# Redesigning a nanobody against an MmcQ/YjbR family protein

The target is a bacterial MmcQ/YjbR family DNA-binding protein, possibly one domain of it. The site spans its N-terminal helix, the following loop and strand, and part of a helix near the C-terminus.

Target sequence: MKAEEFRTLALSFRGAIESQHMGHPDFRVGGKIFATLGTKNDVAMVKLKPEQQSAFIEEWPDIFYPASGTWGQRGATMIRLSKADKSSARKALTTAWKNISSFGG

Starting nanobody (VHH), 115 residues: QVQLVESGGGLVQAGGSLRLSCAASGFTFSDYAMAWYRQAPGKEREWVAAINTEGSSAKYADSVKGRFTISRDNAKNTVYLQMNSLKPEDTAVYYCYVIIDDDYWGQGTQVTVSA

In silico complex, binder last:
């Protein structure tokens, strides 16, 4: 999937706003980041819980992998956009959005 | 069924302005982000702008920043692209886009900017 398609998909979640951190696009709800886009438009990141990260990597090992360092240990999960489809990306974004959104309950 | 219908394209001199409209139907418009893309002859379709569900967050390709403005009217199920300070390199077919369960595109509207 293209980075701009990922952007449009992320912006369709209720309350989602695109902002930036250190020049990197991020997607926020209620001021908290749930996803980002990489600067080279080849990867994205979703903020998952560690158990959710493990499940996504087990199901789609060619698409999802942990972010480096402490971020990855806490569940931050990278997406290889060249391998991702709309279904897998939407499931990851939905999970990340639900973790921090008051709308999802 | 999802339909996206672009209008407002035409021929304009460099430095001029156009406003594109995209009328949407067949889905709950206010639940989805909208985007504009364009395709010049012999080139890949490129992203131009995107806007979130309520219109509070908009982003632009570097090539159009400061010249183009995306907006939406959720009461009219319509997304707009205001194009100012047009240049010959803005000449393209402009497409409205939404991602729901799949990608949906309009038929496009031609914009031609003469020197």

Numbering runs sequentially along each chain, without an antibody scheme. All structures and outcomes here are computed, so experiments might tell a different story. Each round edits the incumbent, the best design so far, and is compared with it.

## Round 1

Problem: How does A33L affect the binder's recognition of the target?

Solution: Predicted recognition suffers greatly, and the starting design stays. Ala33 in CDR1 nestles against target Thr8, Leu11 and Ser12, and its backbone hydrogen-bonds to Ser12. Leucine yields no reliable binding pose, probably because it is too large for this spot.

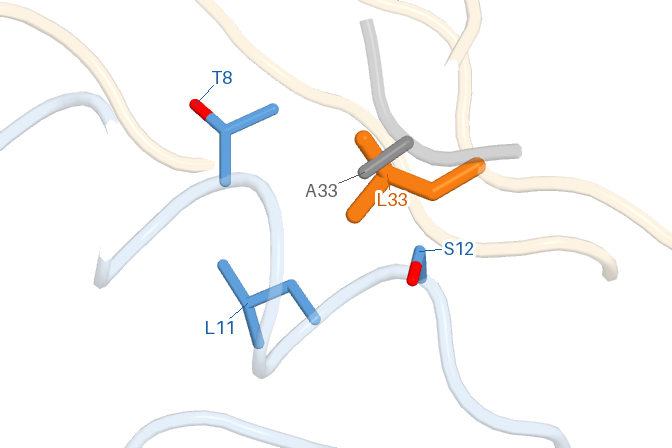
A33L beside target Thr8, Leu11 and Ser12, with the old side chain gray, the new one orange and target residues blue. Each close-up shows one of several predicted models, with close polar atoms joined by dashes; some don't hold up in repeat predictions, and the text doesn't count them.

## Round 2

Problem: True or false: D31H with T53I would cost the binder some binding.

Solution: False; predicted binding gains greatly, and both replacements carry forward. In CDR2, Thr53 touches target Ser12, whereas Ile53 also reaches Arg14. Binder Glu54 gains a hydrogen bond to the target's Gly15 backbone. CDR1 position 31 only grazes Ser12 either way, making isoleucine's added nonpolar surface the likelier cause.

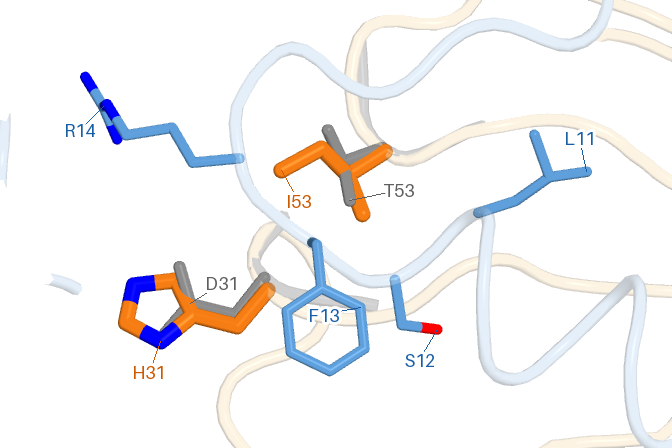
T53I and D31H, with target Leu11, Ser12, Phe13 and Arg14.

## Round 3

Problem: Does H31D with D102S weaken or strengthen the association?

Solution: Neither, in the prediction, so the incumbent stays. Binder position 31 still brushes target Ser12, and CDR3 position 102 still brushes Lys86. Restoring Asp31 without apparent cost supports T53I as the source of the earlier gain.

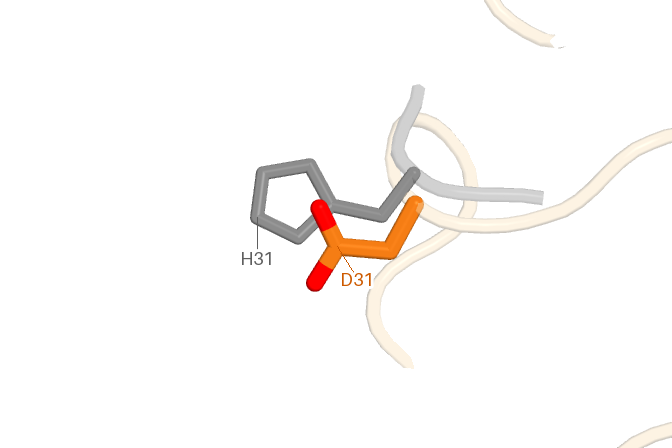
H31D, with no target residue near enough to draw.

## Round 4

Problem: Would S57N be preferred over the incumbent for engaging the target?

Solution: Yes, it is predicted to bind better and becomes the incumbent. In CDR2, both Ser57 and Asn57 rest on target Ile17 and hydrogen-bond to the Glu18 backbone. The amide may suit this strand better, but the unchanged contacts do not explain the gain.

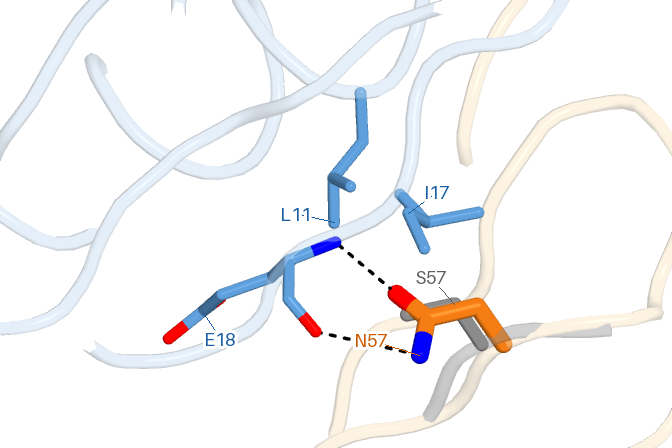
S57N with target Leu11, Ile17 and Glu18.

## Round 5

Problem: Classify N52T with N57V as affinity-enhancing, affinity-reducing or neutral.

Solution: Strongly affinity-reducing in the model, and rejected. Binder Asn52 contacts target Leu11 and hydrogen-bonds to the Ala16 backbone, while Asn57 bonds to the Glu18 backbone. The variant has no dependable pose. Losing both amides plausibly unmoors CDR2, though their shares cannot be separated.

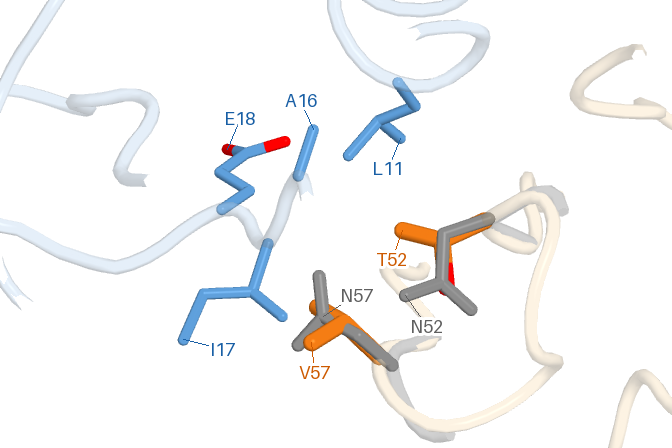
N52T and N57V laid onto the earlier pose, with target Leu11, Ala16, Ile17 and Glu18.

## Round 6

Problem: What does I99L do to recognition of the target?

Solution: Predicted recognition looks essentially the same, and Ile99 stays. This CDR3 residue lies against target Thr8, Leu9 and Lys86. Leucine trades Thr8 for Glu5, and binder Asp103 loses its packing against Lys86. The patch seems to accept either hydrophobic shape.

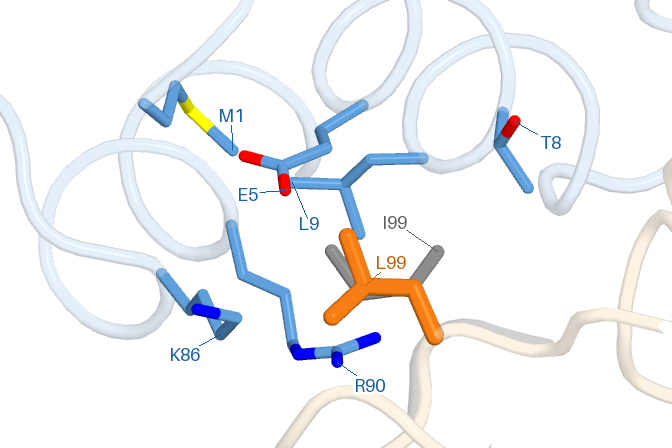
I99L with target Met1, Glu5, Thr8, Leu9, Lys86 and Arg90.

## Round 7

Problem: True or false: E54G with I99N would cost some binding.

Solution: True, much predicted binding is lost, and the incumbent stands. No convincing pose emerges. Glycine removes the binder side chain bonded to target Gly15, while asparagine puts a polar group where Ile99 covers target Leu9. Either could be responsible.

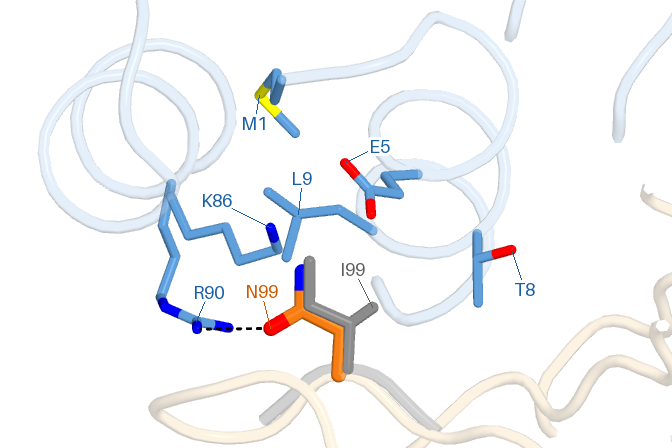
I99N with target Met1, Glu5, Thr8, Leu9, Lys86 and Arg90.

## Round 8

Problem: Does H31E weaken or strengthen the association?

Solution: It is predicted to do neither, and His31 stays. Both binder side chains only skim target Ser12, which probably explains why charge matters so little here.

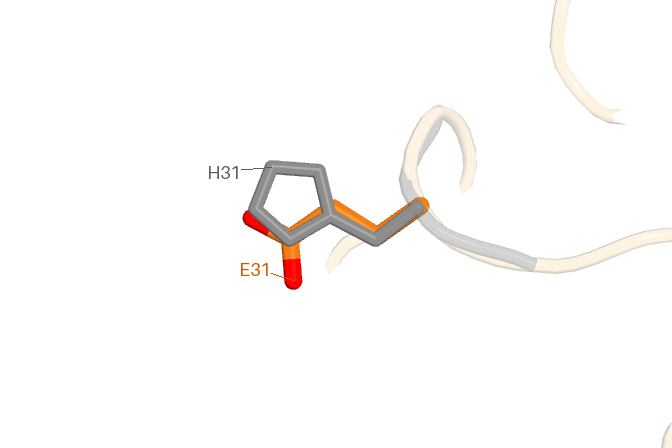
H31E, with no target residue within drawing range.

## Round 9

Problem: Would I53L be preferred for engaging the target?

Solution: No, the incumbent is predicted to bind better and stays. Binder Leu53 keeps target Ser12 but meets Phe13 instead of Arg14. The two side chains are isomers, so shape appears to matter as well as hydrophobicity.

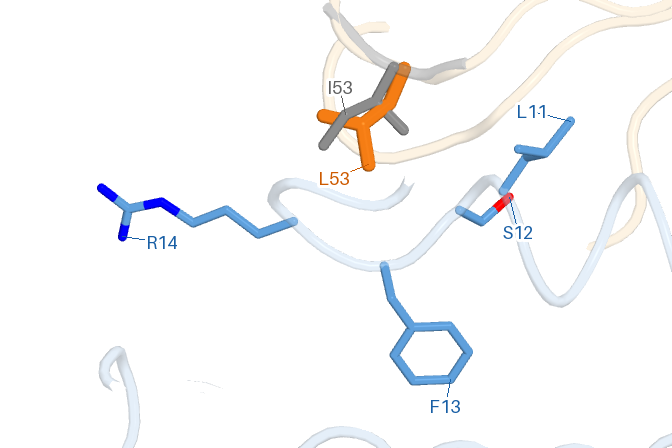
I53L with target Leu11, Ser12, Phe13 and Arg14.

## Round 10

Problem: Is Y97L with I99R affinity-enhancing, affinity-reducing or neutral?

Solution: The prediction is strongly affinity-reducing, and the pair is dropped. In the incumbent, CDR3 Tyr97 and Ile99 both cover target Thr8. The variant finds no credible pose. Losing the ring may hurt, as may placing a positive charge by target Leu9 and Lys86.

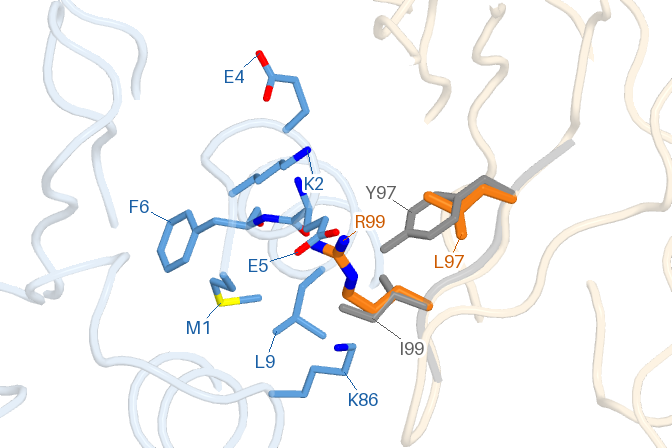
I99R and Y97L laid onto the earlier pose, with target Met1, Lys2, Glu4, Glu5, Phe6, Leu9 and Lys86.

## Round 11

Problem: How does K59R affect recognition?

Solution: Modelled recognition is about the same, so Lys59 stays. In CDR2 it lies against target Glu18 and hydrogen-bonds to its backbone. Arginine keeps the packing but exchanges that bond for a salt bridge, apparently an even trade.

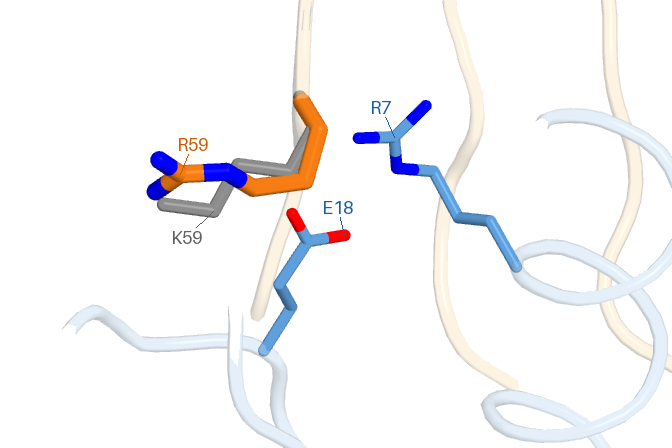
K59R with target Arg7 and Glu18.

## Round 12

Problem: True or false: A33K with D102Q would cost some binding.

Solution: True, predicted binding falls sharply, and neither is kept. No trustworthy pose remains. Binder Asp102 scarcely reaches target Lys86, so suspicion falls on lysine crowding Ala33's place against the target helix, as leucine probably does in round 1.

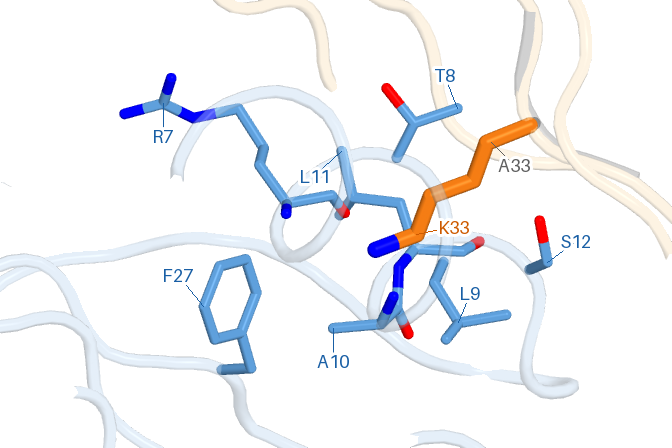
A33K laid onto the earlier pose, with target Arg7, Thr8, Leu9, Ala10, Leu11, Ser12 and Phe27.

## Round 13

Problem: Does A50V with S56N weaken or strengthen the association?

Solution: It strengthens the predicted association, and both CDR2 replacements carry forward. Ala50 hardly reaches target Arg7, Thr8 and Leu11, whereas Val50 sits against all three. Binder position 56 stays marginal to target Ile17. Valine filling a gap is the likely explanation, though neither replacement is tested alone.

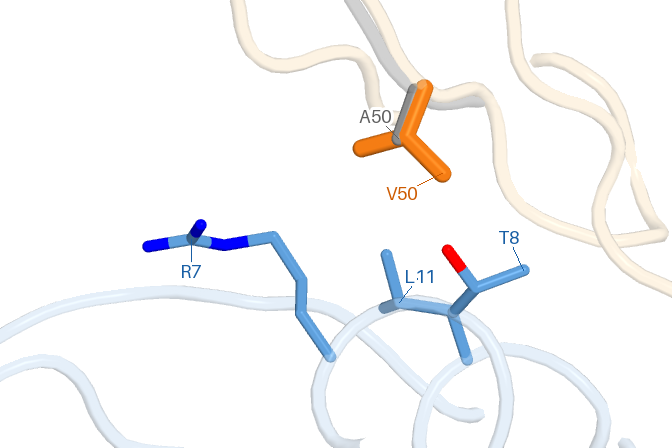
A50V with target Arg7, Thr8 and Leu11.

## Round 14

Problem: Would N57T with D103Y be preferred for engaging the target?

Solution: No, the model favors the incumbent, which stays. Binder Thr57 touches target Ile17 and Glu18 but loses the backbone hydrogen bond. In CDR3, Tyr103 removes a like-charge pairing with target Glu5, but also the Lys86 salt bridge.

Binder Asp102 now packs and bridges to Lys86, Ile99 gains target Glu5, and Tyr97 loses Thr8. These shifts apparently fail to compensate, and neither replacement can be singled out.

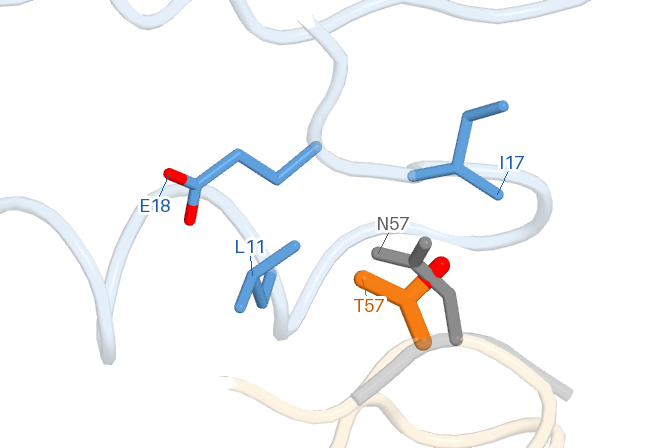
N57T with target Leu11, Ile17 and Glu18.

## Round 15

Problem: Classify the effect of Y32R with N57V on affinity.

Solution: Strongly affinity-reducing by prediction, and discarded. CDR1 Tyr32 grazes target Ser12 and Arg90, while arginine brings a like charge close to Arg90. Binder Val57 contacts target Ile17 and Glu18, but its side chain cannot hydrogen-bond. Repulsion and the lost bond may both contribute.

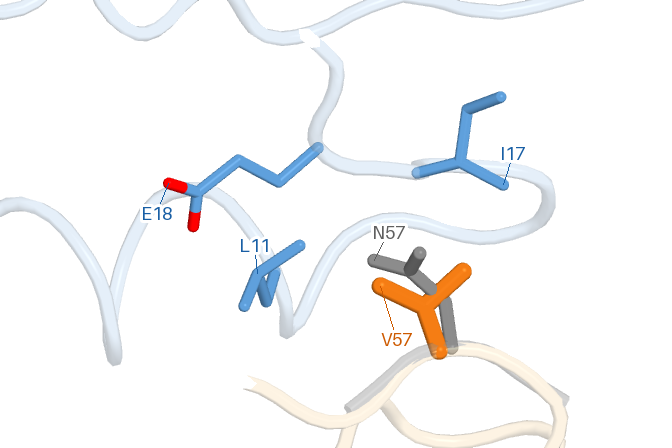
N57V with target Leu11, Ile17 and Glu18.

## Round 16

Problem: What is the effect of D101E on recognition?

Solution: Predicted recognition hardly changes, and Asp101 stays. At this CDR3 position, either acid remains on the fringe of target Lys86 and Arg90, so the extra length adds no firm contact.

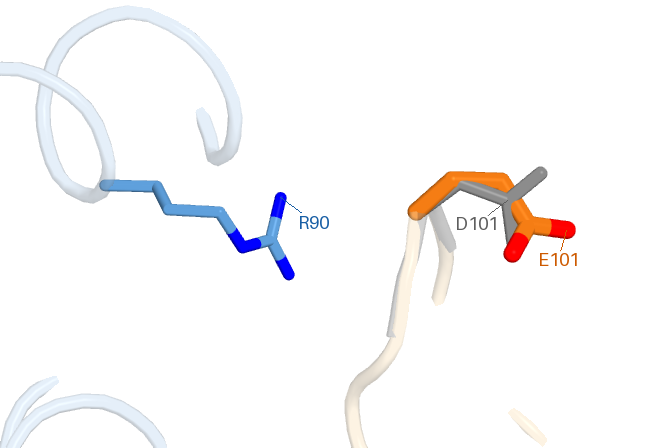
D101E with target Arg90.

## Round 17

Problem: True or false: I53D would cost some binding.

Solution: True, predicted binding drops steeply, and Ile53 stays. Binder Asp53 makes only glancing contact with target Leu11 through Arg14, and Glu54 loses its bond to target Gly15. A new salt bridge from binder Asp102 to target Lys86 does not rescue it. Despite Arg14's charge, this spot seems to favor nonpolar packing.

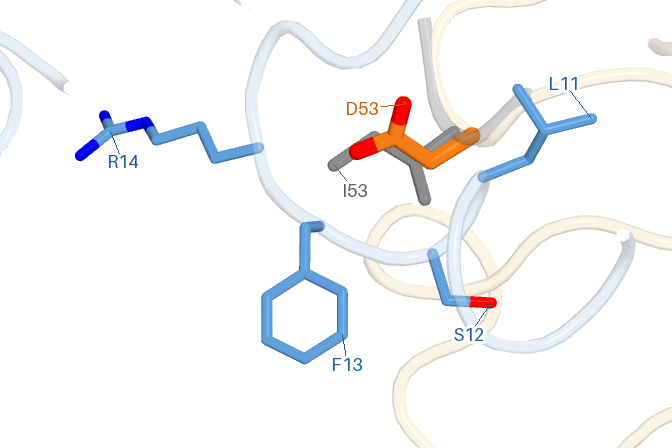
I53D with target Leu11, Ser12, Phe13 and Arg14.

## Round 18

Problem: Does D102S weaken or strengthen the association?

Solution: Neither, as modelled, and the incumbent stays. Both binder side chains make only faint contact with target Lys86, consistent with round 3.

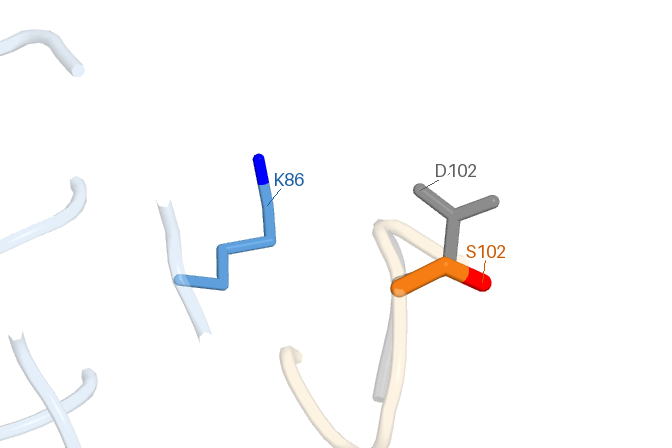
D102S with target Lys86.

## What this target wants

The best design comes from round 13 and carries D31H, A50V, T53I, S56N and S57N. It is predicted to bind far better than the start, with a confidently modelled interface.

Final sequence: QVQLVESGGGLVQAGGSLRLSCAASGFTFSHYAMAWYRQAPGKEREWVAVINIEGNNAKYADSVKGRFTISRDNAKNTVYLQMNSLKPEDTAVYYCYVIIDDDYWGQGTQVTVSA

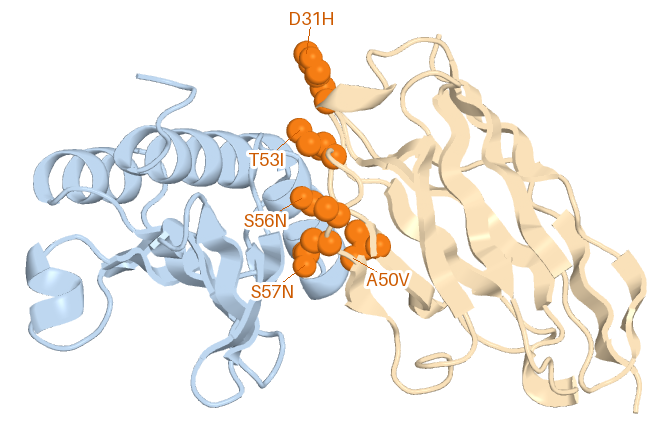
The final complex, with the target pale blue, the binder pale orange and side chains that differ from the start as orange spheres.

Against the target's first helix, the predictions favor a small Ala33, a space-filling Val50 and a hydrophobic isoleucine or leucine at binder position 99. Binder Tyr97 and framework Trp47 add aromatic contacts with target Thr8 and Glu4, respectively.

Along the target's loop and strand, they favor binder Ile53 against Ser12 and Arg14, with polar Asn52, Glu54 and Asn57 bonding to the target backbone. Either lysine or arginine at binder position 59 suits target Glu18. At the other helix, the binder's Ile100 backbone bonds to target Arg90 and its Asp103 pairs with Lys86. Binder positions 31, 101 and 102 look tolerant.

The predictions argue against bulk at binder position 33 and against leucine or, especially, aspartate at 53. Evidence from paired replacements also cautions against polar or charged residues at 99, arginine at 32, and giving up CDR2's hydrogen bonds to the target backbone.